Nanobody design against a UPF0033 domain-containing protein from Burkholderiales

Target sequence: MTRDSLPAQEPDAAVPAAGPVTAPAADLEIDATGLACPLPILRAKKALAQLVSGQVLKVTTTDRNAIRDFQAFSRQTGNALLLQEENAGQGVHYLRRR

Starting nanobody, numbered sequentially along the chain: QVQLQESGGGLVQAGGSLRLSCAASGSTYRLISMGWYRQAPGKEREQVAGISDRGRTYYADSVKGRFTISRDNDTVYLQMNSLKPEDTAVYYCAAVYLVDPRTGSGIRYWGQGTQVTVSS

The predicted pose of the binder on its target:
Amino acid sequence: MTRDSLPAQEPDAAVPAAGPVTAPAADLEIDATGLACPLPILRAKKALAQLVSGQVLKVTTTDRNAIRDFQAFSRQTGNALLLQEENAGQGVHYLRRR
Amino acid sequence: QVQLQESGGGLVQAGGSLRLSCAASGSTYRLISMGWYRQAPGKEREQVAGISDRGRTYYADSVKGRFTISRDNDTVYLQMNSLKPEDTAVYYCAAVYLVDPRTGSGIRYWGQGTQVTVSS
Repeated sequence: MTRDSLPAQEPDAAVPAAGPVTAPAADLEIDATGLACPLPILRAKKALAQLVSGQVLKVTTTDRNAIRDFQAFSRQTGNALLLQEENAGQGVHYLRRR
Repeated sequence: QVQLQESGGGLVQAGGSLRLSCAASGSTYRLISMGWYRQAPGKEREQVAGISDRGRTYYADSVKGRFTISRDNDTVYLQMNSLKPEDTAVYYCAAVYLVDPRTGSGIRYWGQGTQVTVSS
């Protein structure tokens, strides 16, 4: 742990403060558009079970509750929620298999 | 519900200027960055400029020296000078909120886009 005279950076935020924001590469993508709670979560659980630890699942949803639901899912299961996006009624959720 | 309200696009002649603005509202999460992306027909969306809640800025090489990003609270501005036909695109505002400070996970919201057309 070596600190210079420069201010500390926020490296653990992982979200680029100002630089290019690229979505994580996905190892598996599923389309859960048109599905309502709890179906997107159930589809994601099934898909994550097919991955090994460290692999990334991309889930696309249209249920307006999905943003919140995937946050709760990540906290409850330990699958890391790397990034979410919301655009024109579509949500995208990137999850790393625990 | 997060809302991004964009304005300022339009038609302008090469060499001209436009100023885009985007106001973000509706979240209790910490807003950690805002920025502008653009997408021309047949091309992938690219980040043009970004600004963090600490004032750090980013510019794509193609716009350095011509574009200036600034921020006032939850409103971001893009001053576009010396516009070229190559700058023609739909410009999208984006806002990134920190969801979990322990893991650094965040959520990026997109605006609907505003058309910028630069005629020769």

All structures, and every verdict on whether a mutation strengthened, weakened or maintained binding, were computed rather than measured.

1. S105N, in the nanobody's CDR3, was disfavored by the calculation relative to the starting design. Neither sequence could be placed reliably on the target, so no contact explained the cost of the larger polar side chain. The starting design remained the reference, the best design so far.

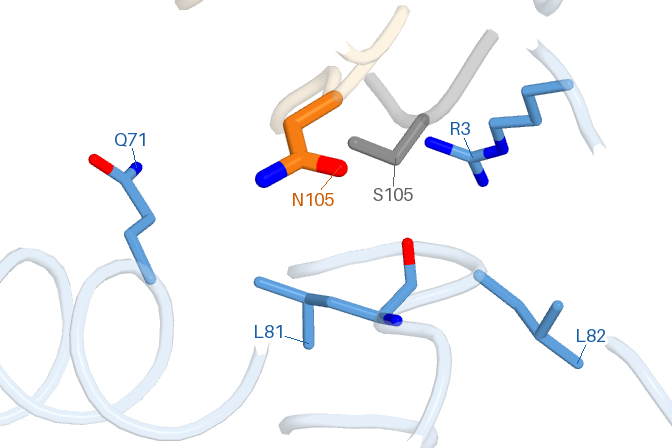
S105N near target Arg3, Gln71, Leu81 and Leu82, with the old side chain in gray, the new one in orange and target residues in blue. These views use one predicted model apiece and draw its polar contacts as dashes; the text goes by what most predictions agree on, which may be fewer bonds.

2. The calculation favored G104P, also in CDR3, and this variant became the reference. Pro104 made no consistent contact with the target. Proline restricts the backbone far more than glycine does, so an effect on loop shape was possible, but the contacts offered no explanation.

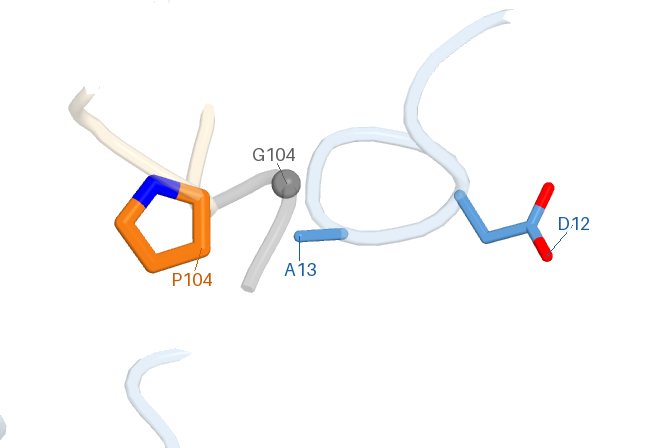
G104P with target Asp12 and Ala13.

3. G50S, in CDR2, was favored and carried forward. Gly50 had grazed target Pro20, whereas Ser50 lightly touched Ala18 and Gly19 of the same loop. The pose shifted: binder Ser33 now lay against target Ala17 and hydrogen-bonded to its backbone, and binder Gln47 bonded to the backbone of Gly19. The benefit may have come from this reseating more than from the serine's own contacts.

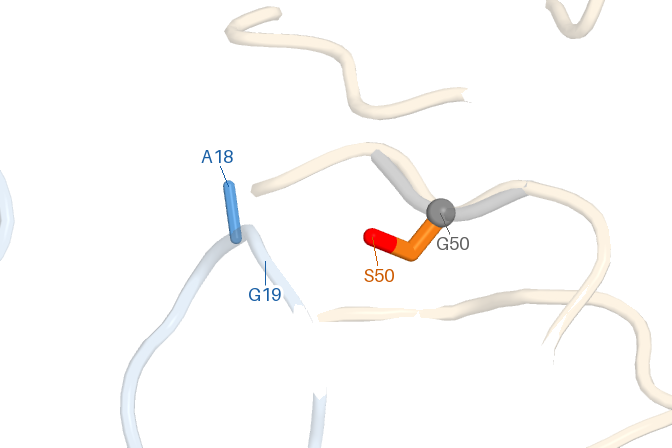
G50S with target Ala18 and Gly19, the old binder superimposed on the new pose.

4. G106L, in CDR3, was favored by the calculation and joined the reference. Leu106 kept the glycine's main-chain hydrogen bond with Gln84, in a target strand, and added a nonpolar contact with target Pro16. The pose moved again, and the contacts just gained by binder Ser33 and Gln47 disappeared. A medium-sized aliphatic side chain apparently filled space that glycine had left empty.

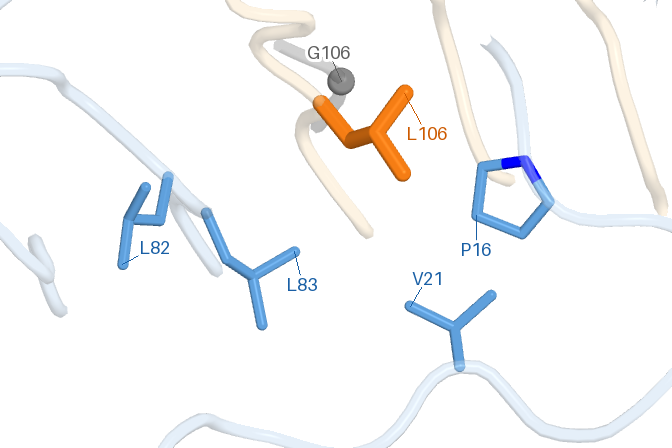
G106L with target Pro16, Val21, Leu82 and Leu83.

5. Together, T57V in CDR2 and S105V in CDR3 left the prediction about level and were not kept. Val57 brushed target Ala18, where threonine had made no lasting contact. Val105 replaced the serine's hydrogen bond to the backbone of target Leu81 with nonpolar contact to the same residue. This may have been an even trade, although neither mutation was tested alone.

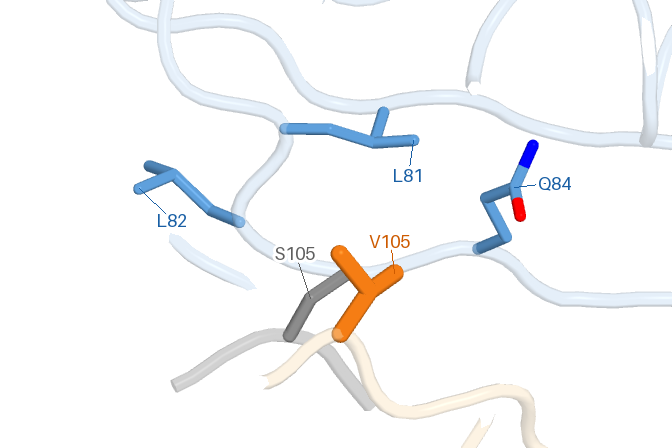
S105V with target Leu81, Leu82 and Gln84.

6. The calculation was essentially indifferent to Y58L in CDR2, and the reference stood. Leucine rested against target Gly19 and Pro20 as tyrosine had, suggesting that this patch of loop did not require an aromatic ring or a hydroxyl.

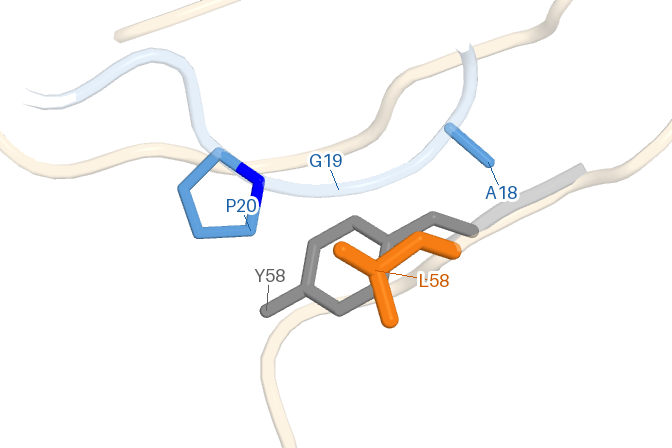
Y58L with target Ala18, Gly19 and Pro20.

7. Y29S in CDR1, combined with I107E in CDR3, was strongly disfavored and was dropped. In the reference, Tyr29 hydrogen-bonded to Gln71 on a target helix, and Ile107 sat against Ile67 of that helix and Gln84 of the strand. The variant had no dependable binding geometry. Putting a carboxylate beside an isoleucine was a plausible cause, but the loss of tyrosine could also have contributed.

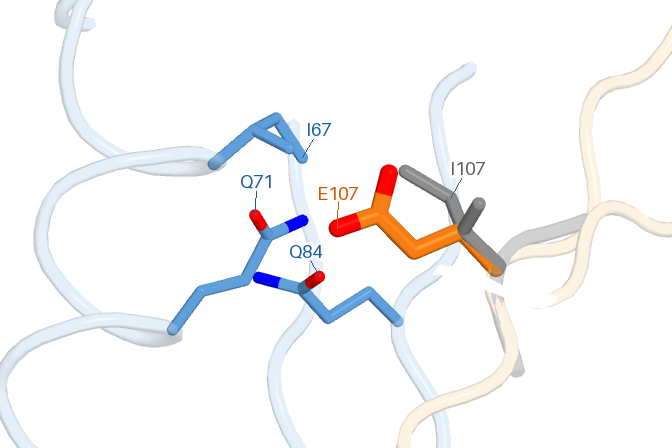
I107E with target Ile67, Gln71 and Gln84, the variant superimposed on the earlier design's pose.

8. Y58R was neither favored nor disfavored to any clear degree, so Tyr58 stayed. The arginine lay against target Ala17 instead of Gly19 and Pro20, while binder Arg54 gained a hydrogen bond to the backbone of target Ala8. Position 58 seemed able to accommodate quite different chemistry.

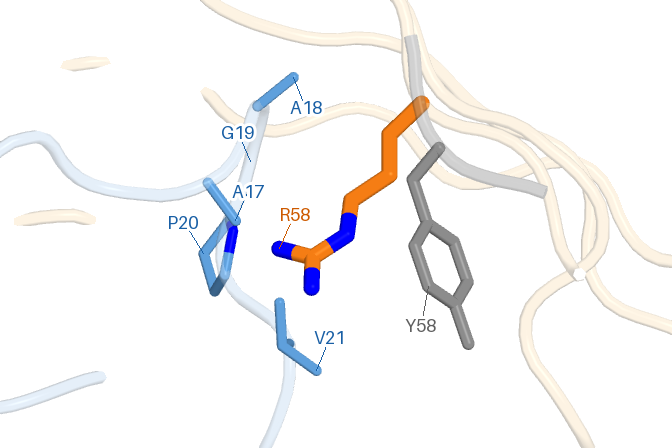
Y58R with the target stretch from Ala17 to Val21.

9. The calculation strongly disfavored R108N in CDR3, and it was set aside. Arg108 had formed a salt bridge with target Glu85 and a hydrogen bond to the backbone of Val21, linking the target's strand and loop. Asn108 kept the main-chain bonds with Gln84 and Glu86, touched Pro20 and hydrogen-bonded to Glu85, but lost both of those arginine interactions. In the shifted pose, binder Tyr37 replaced Gln47 against Pro20, and Ser50 met target Ala18. A short, neutral amide apparently could not substitute for arginine's reach and charge.

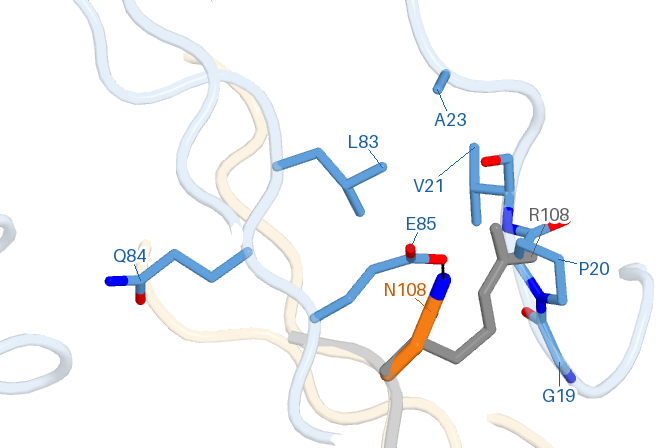
R108N with target Pro20, Val21, Gln84 and Glu85 among the residues drawn.

10. Y29T made little difference to the calculation and was not adopted. The pose shifted, and threonine found no stable contact to replace the tyrosine's hydrogen bond with target Gln71. That bond therefore looked dispensable, which pointed to I107E as the likelier problem in variant 7, though threonine is not an exact stand-in for serine.

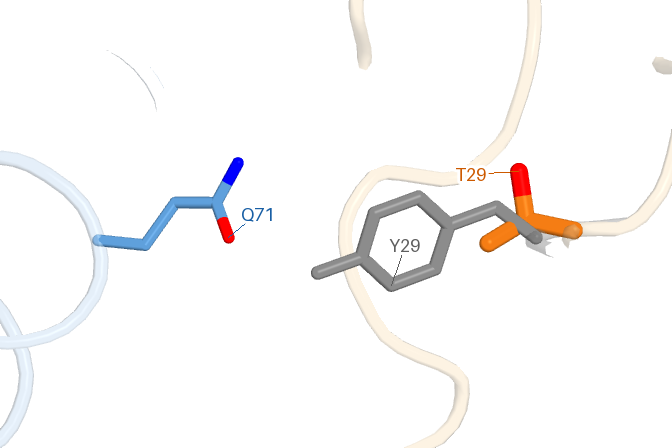
Y29T with target Gln71.

11. With R54Q in CDR2, the prediction again held about steady, leaving the reference unchanged. Arg54 had leaned against target Asp12, whereas glutamine made no persistent contact in a shifted pose. Despite the opposite charges, this contact near the target's N-terminus seemed to contribute little.

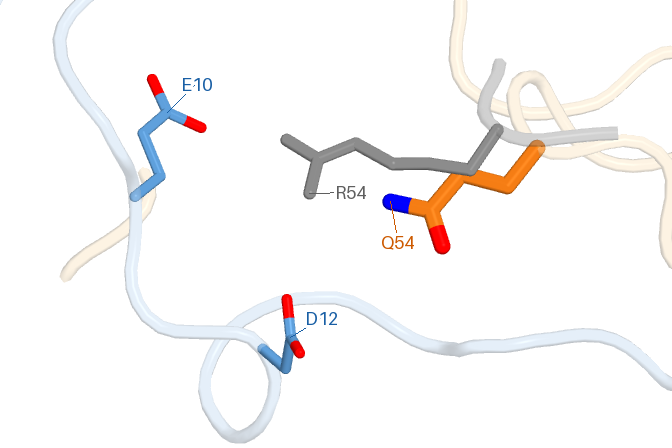
R54Q with target Glu10 and Asp12.

12. P104G and Y109F, both in CDR3, were favored as a pair and formed the new reference. The restored Gly104 gave up the proline's faint contacts with target Ala14, Leu81 and Leu82. Phe109 lay against target Glu86 just as tyrosine had. The contacts did not account for the gain or assign it to either mutation, but the proline accepted earlier was evidently not needed in this background.

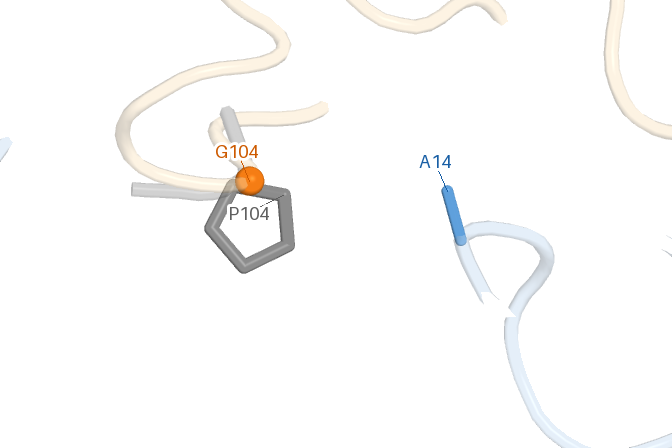
P104G with target Ala14.

13. R56K in CDR2, together with R108G, was heavily disfavored and discarded. Position 56 changed little, with lysine skimming target Asp12 where arginine had skimmed Pro11 and Asp12. Gly108 retained the main-chain bonds with target Gln84 and Glu86 but lost the Glu85 salt bridge and all contact with Val21. As the pose moved, binder Tyr37 and Ala94 met target Pro20, Gln47 left it, Tyr58 lost Ala18, and Arg54 lost a salt bridge with Asp12. Given variant 9, removal of the Arg108 side chain was the probable cause.

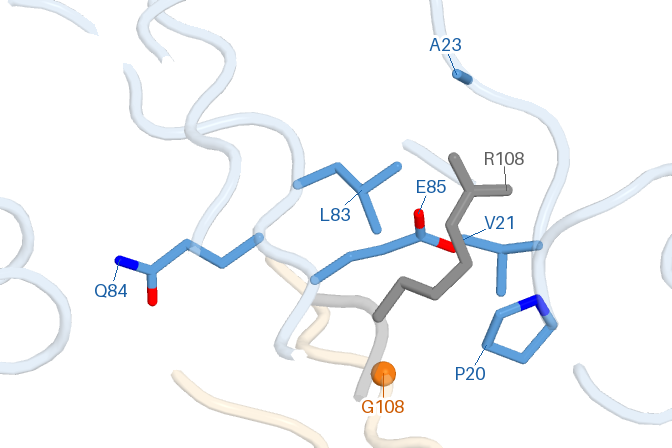
R108G with target Pro20, Val21, Ala23, Leu83, Gln84 and Glu85.

14. Y58L, repeated on the newer reference, came out about even and was not retained. Leucine covered target Ala18 and Gly19 but no longer Pro20, and the pose shifted with loss of the salt bridge between binder Arg54 and target Asp12. This supported the view that neither the ring nor that salt bridge was essential.

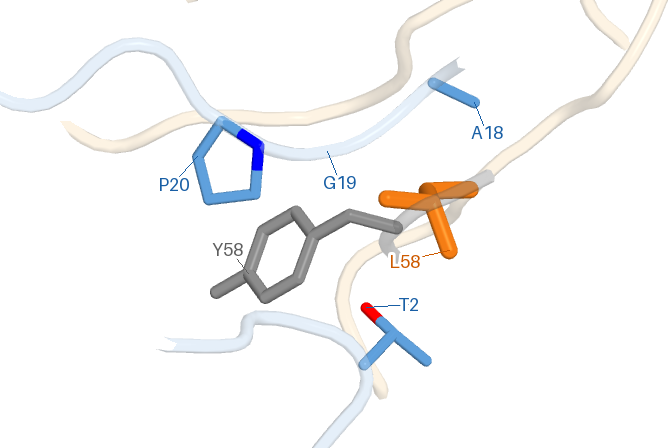
Y58L with target Thr2, Ala18, Gly19 and Pro20.

15. The CDR3 pair V96L and R108E was disfavored by a wide margin and went no further. Val96 and Arg108 had both contacted target Val21, and with both replaced the model could not settle on a credible complex. Glu108 would put a negative charge beside target Glu85, probably turning attraction into repulsion. The bulkier Leu96 might also have crowded Val21, but its effect was not isolated.

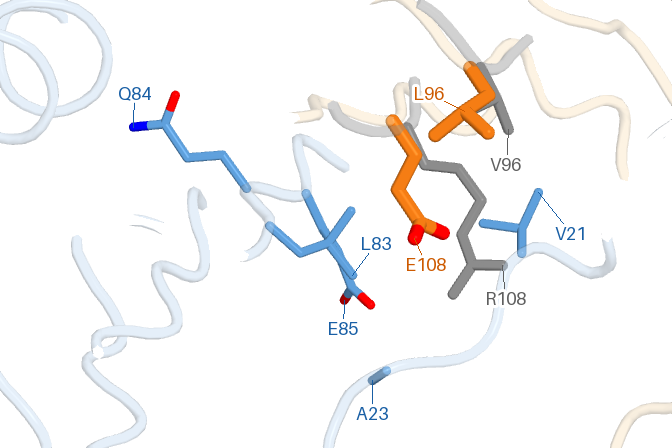
R108E and V96L with target Val21, Ala23, Leu83, Gln84 and Glu85.

16. Combining L106Y with F109Y gave a strongly disfavored variant, so the reference was kept. Tyr106 preserved the main-chain bond with target Gln84 but lost the leucine's contact with Pro16, and the pose shifted. Tyr109 still lay against target Glu86. Because earlier references had carried Tyr109, suspicion fell mainly on the large, rigid ring at position 106.

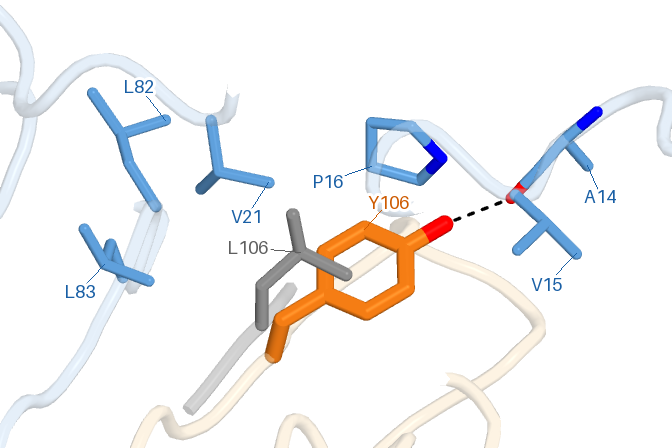
L106Y with target Ala14, Val15, Pro16, Val21, Leu82 and Leu83.

17. On its own, R56K was roughly neutral in the calculation and was not carried forward. Its marginal contacts moved from target Pro11 and Asp12 to Ala17 and Ala18. This tolerance strengthened the case that R108G had caused the large drop in variant 13.

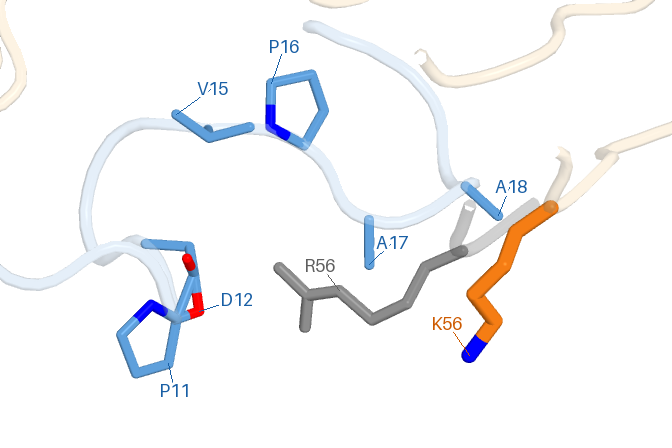
R56K with target Pro11, Asp12 and the stretch from Val15 to Ala18.

18. The calculation favored F109H, which became the reference. Histidine stayed against target Glu86 and added a hydrogen bond to it. Binder Leu106 also gained a main-chain bond with target Leu82, although Tyr58 lost contact with Ala18 and Arg108 no longer lay as snugly against Glu85. A compact polar ring plausibly suited the acidic neighbor better than phenylalanine, or than tyrosine, which had not formed this bond.

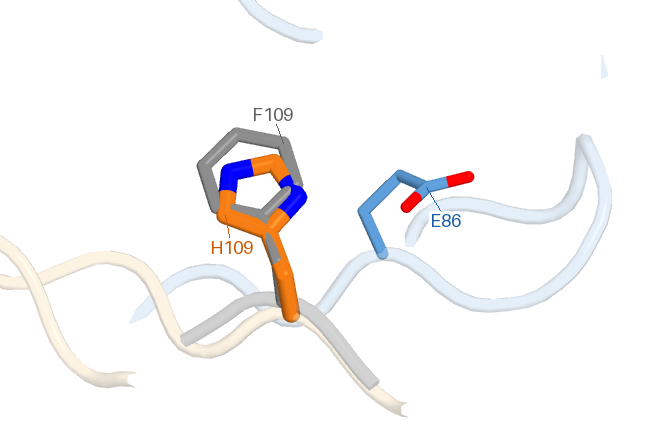
F109H with target Glu86.

19. L106F was strongly disfavored, and Leu106 was retained. Phenylalanine reached target Val15 and kept the main-chain bond with Gln84, but lost the one with Leu82. Binder Ser105 lost its hydrogen bond to the backbone of target Leu81, and Ile32 lost contact with Pro16. Added packing of Ser105 against Leu81 and of Arg108 against Glu85 did not compensate. As a single mutation, this supported the reading of variant 16: an aromatic ring here seemed too bulky for CDR3 to sit well along the target strand.

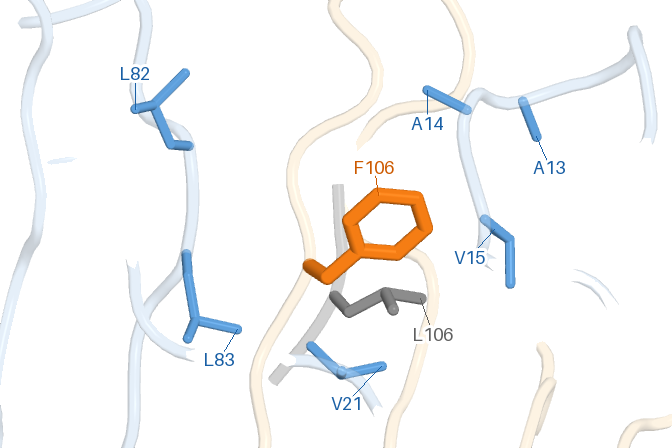
L106F with target Ala13, Ala14, Val15, Val21, Leu82 and Leu83.

The best design overall was variant 18, which carried G50S, G106L and Y109H relative to the start. The calculation favored it by a large margin over the starting nanobody and modelled its interface with confidence.

Final sequence: QVQLQESGGGLVQAGGSLRLSCAASGSTYRLISMGWYRQAPGKEREQVASISDRGRTYYADSVKGRFTISRDNDTVYLQMNSLKPEDTAVYYCAAVYLVDPRTGSLIRHWGQGTQVTVSS

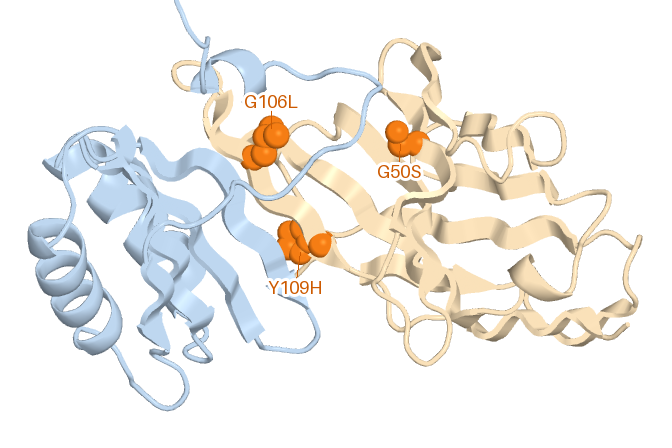
The final complex, with the target in pale blue, the binder in pale orange and side chains that differ from the start as orange spheres.

Against this target, the predictions favored a CDR3 running along the strand from Leu81 to Asn87, with main-chain hydrogen bonds from binder Leu106, Arg108 and the adjoining framework residue Trp110. Position 108 needed arginine's length and positive charge to join target Glu85 and Val21. Position 106 did best with a medium aliphatic side chain, and position 109 with histidine, hydrogen-bonded to target Glu86. Nonpolar Ile107 against target Ile67 also appeared worth keeping, on less direct evidence. Serine was preferred to glycine at position 50, where it finally bonded to the backbone of target Ala18. Binder positions 29, 54, 56 and 58 tolerated the single substitutions tried. The predictions argued against short or acidic residues at 108, aromatic rings at 106 and, probably, a negative charge at 107.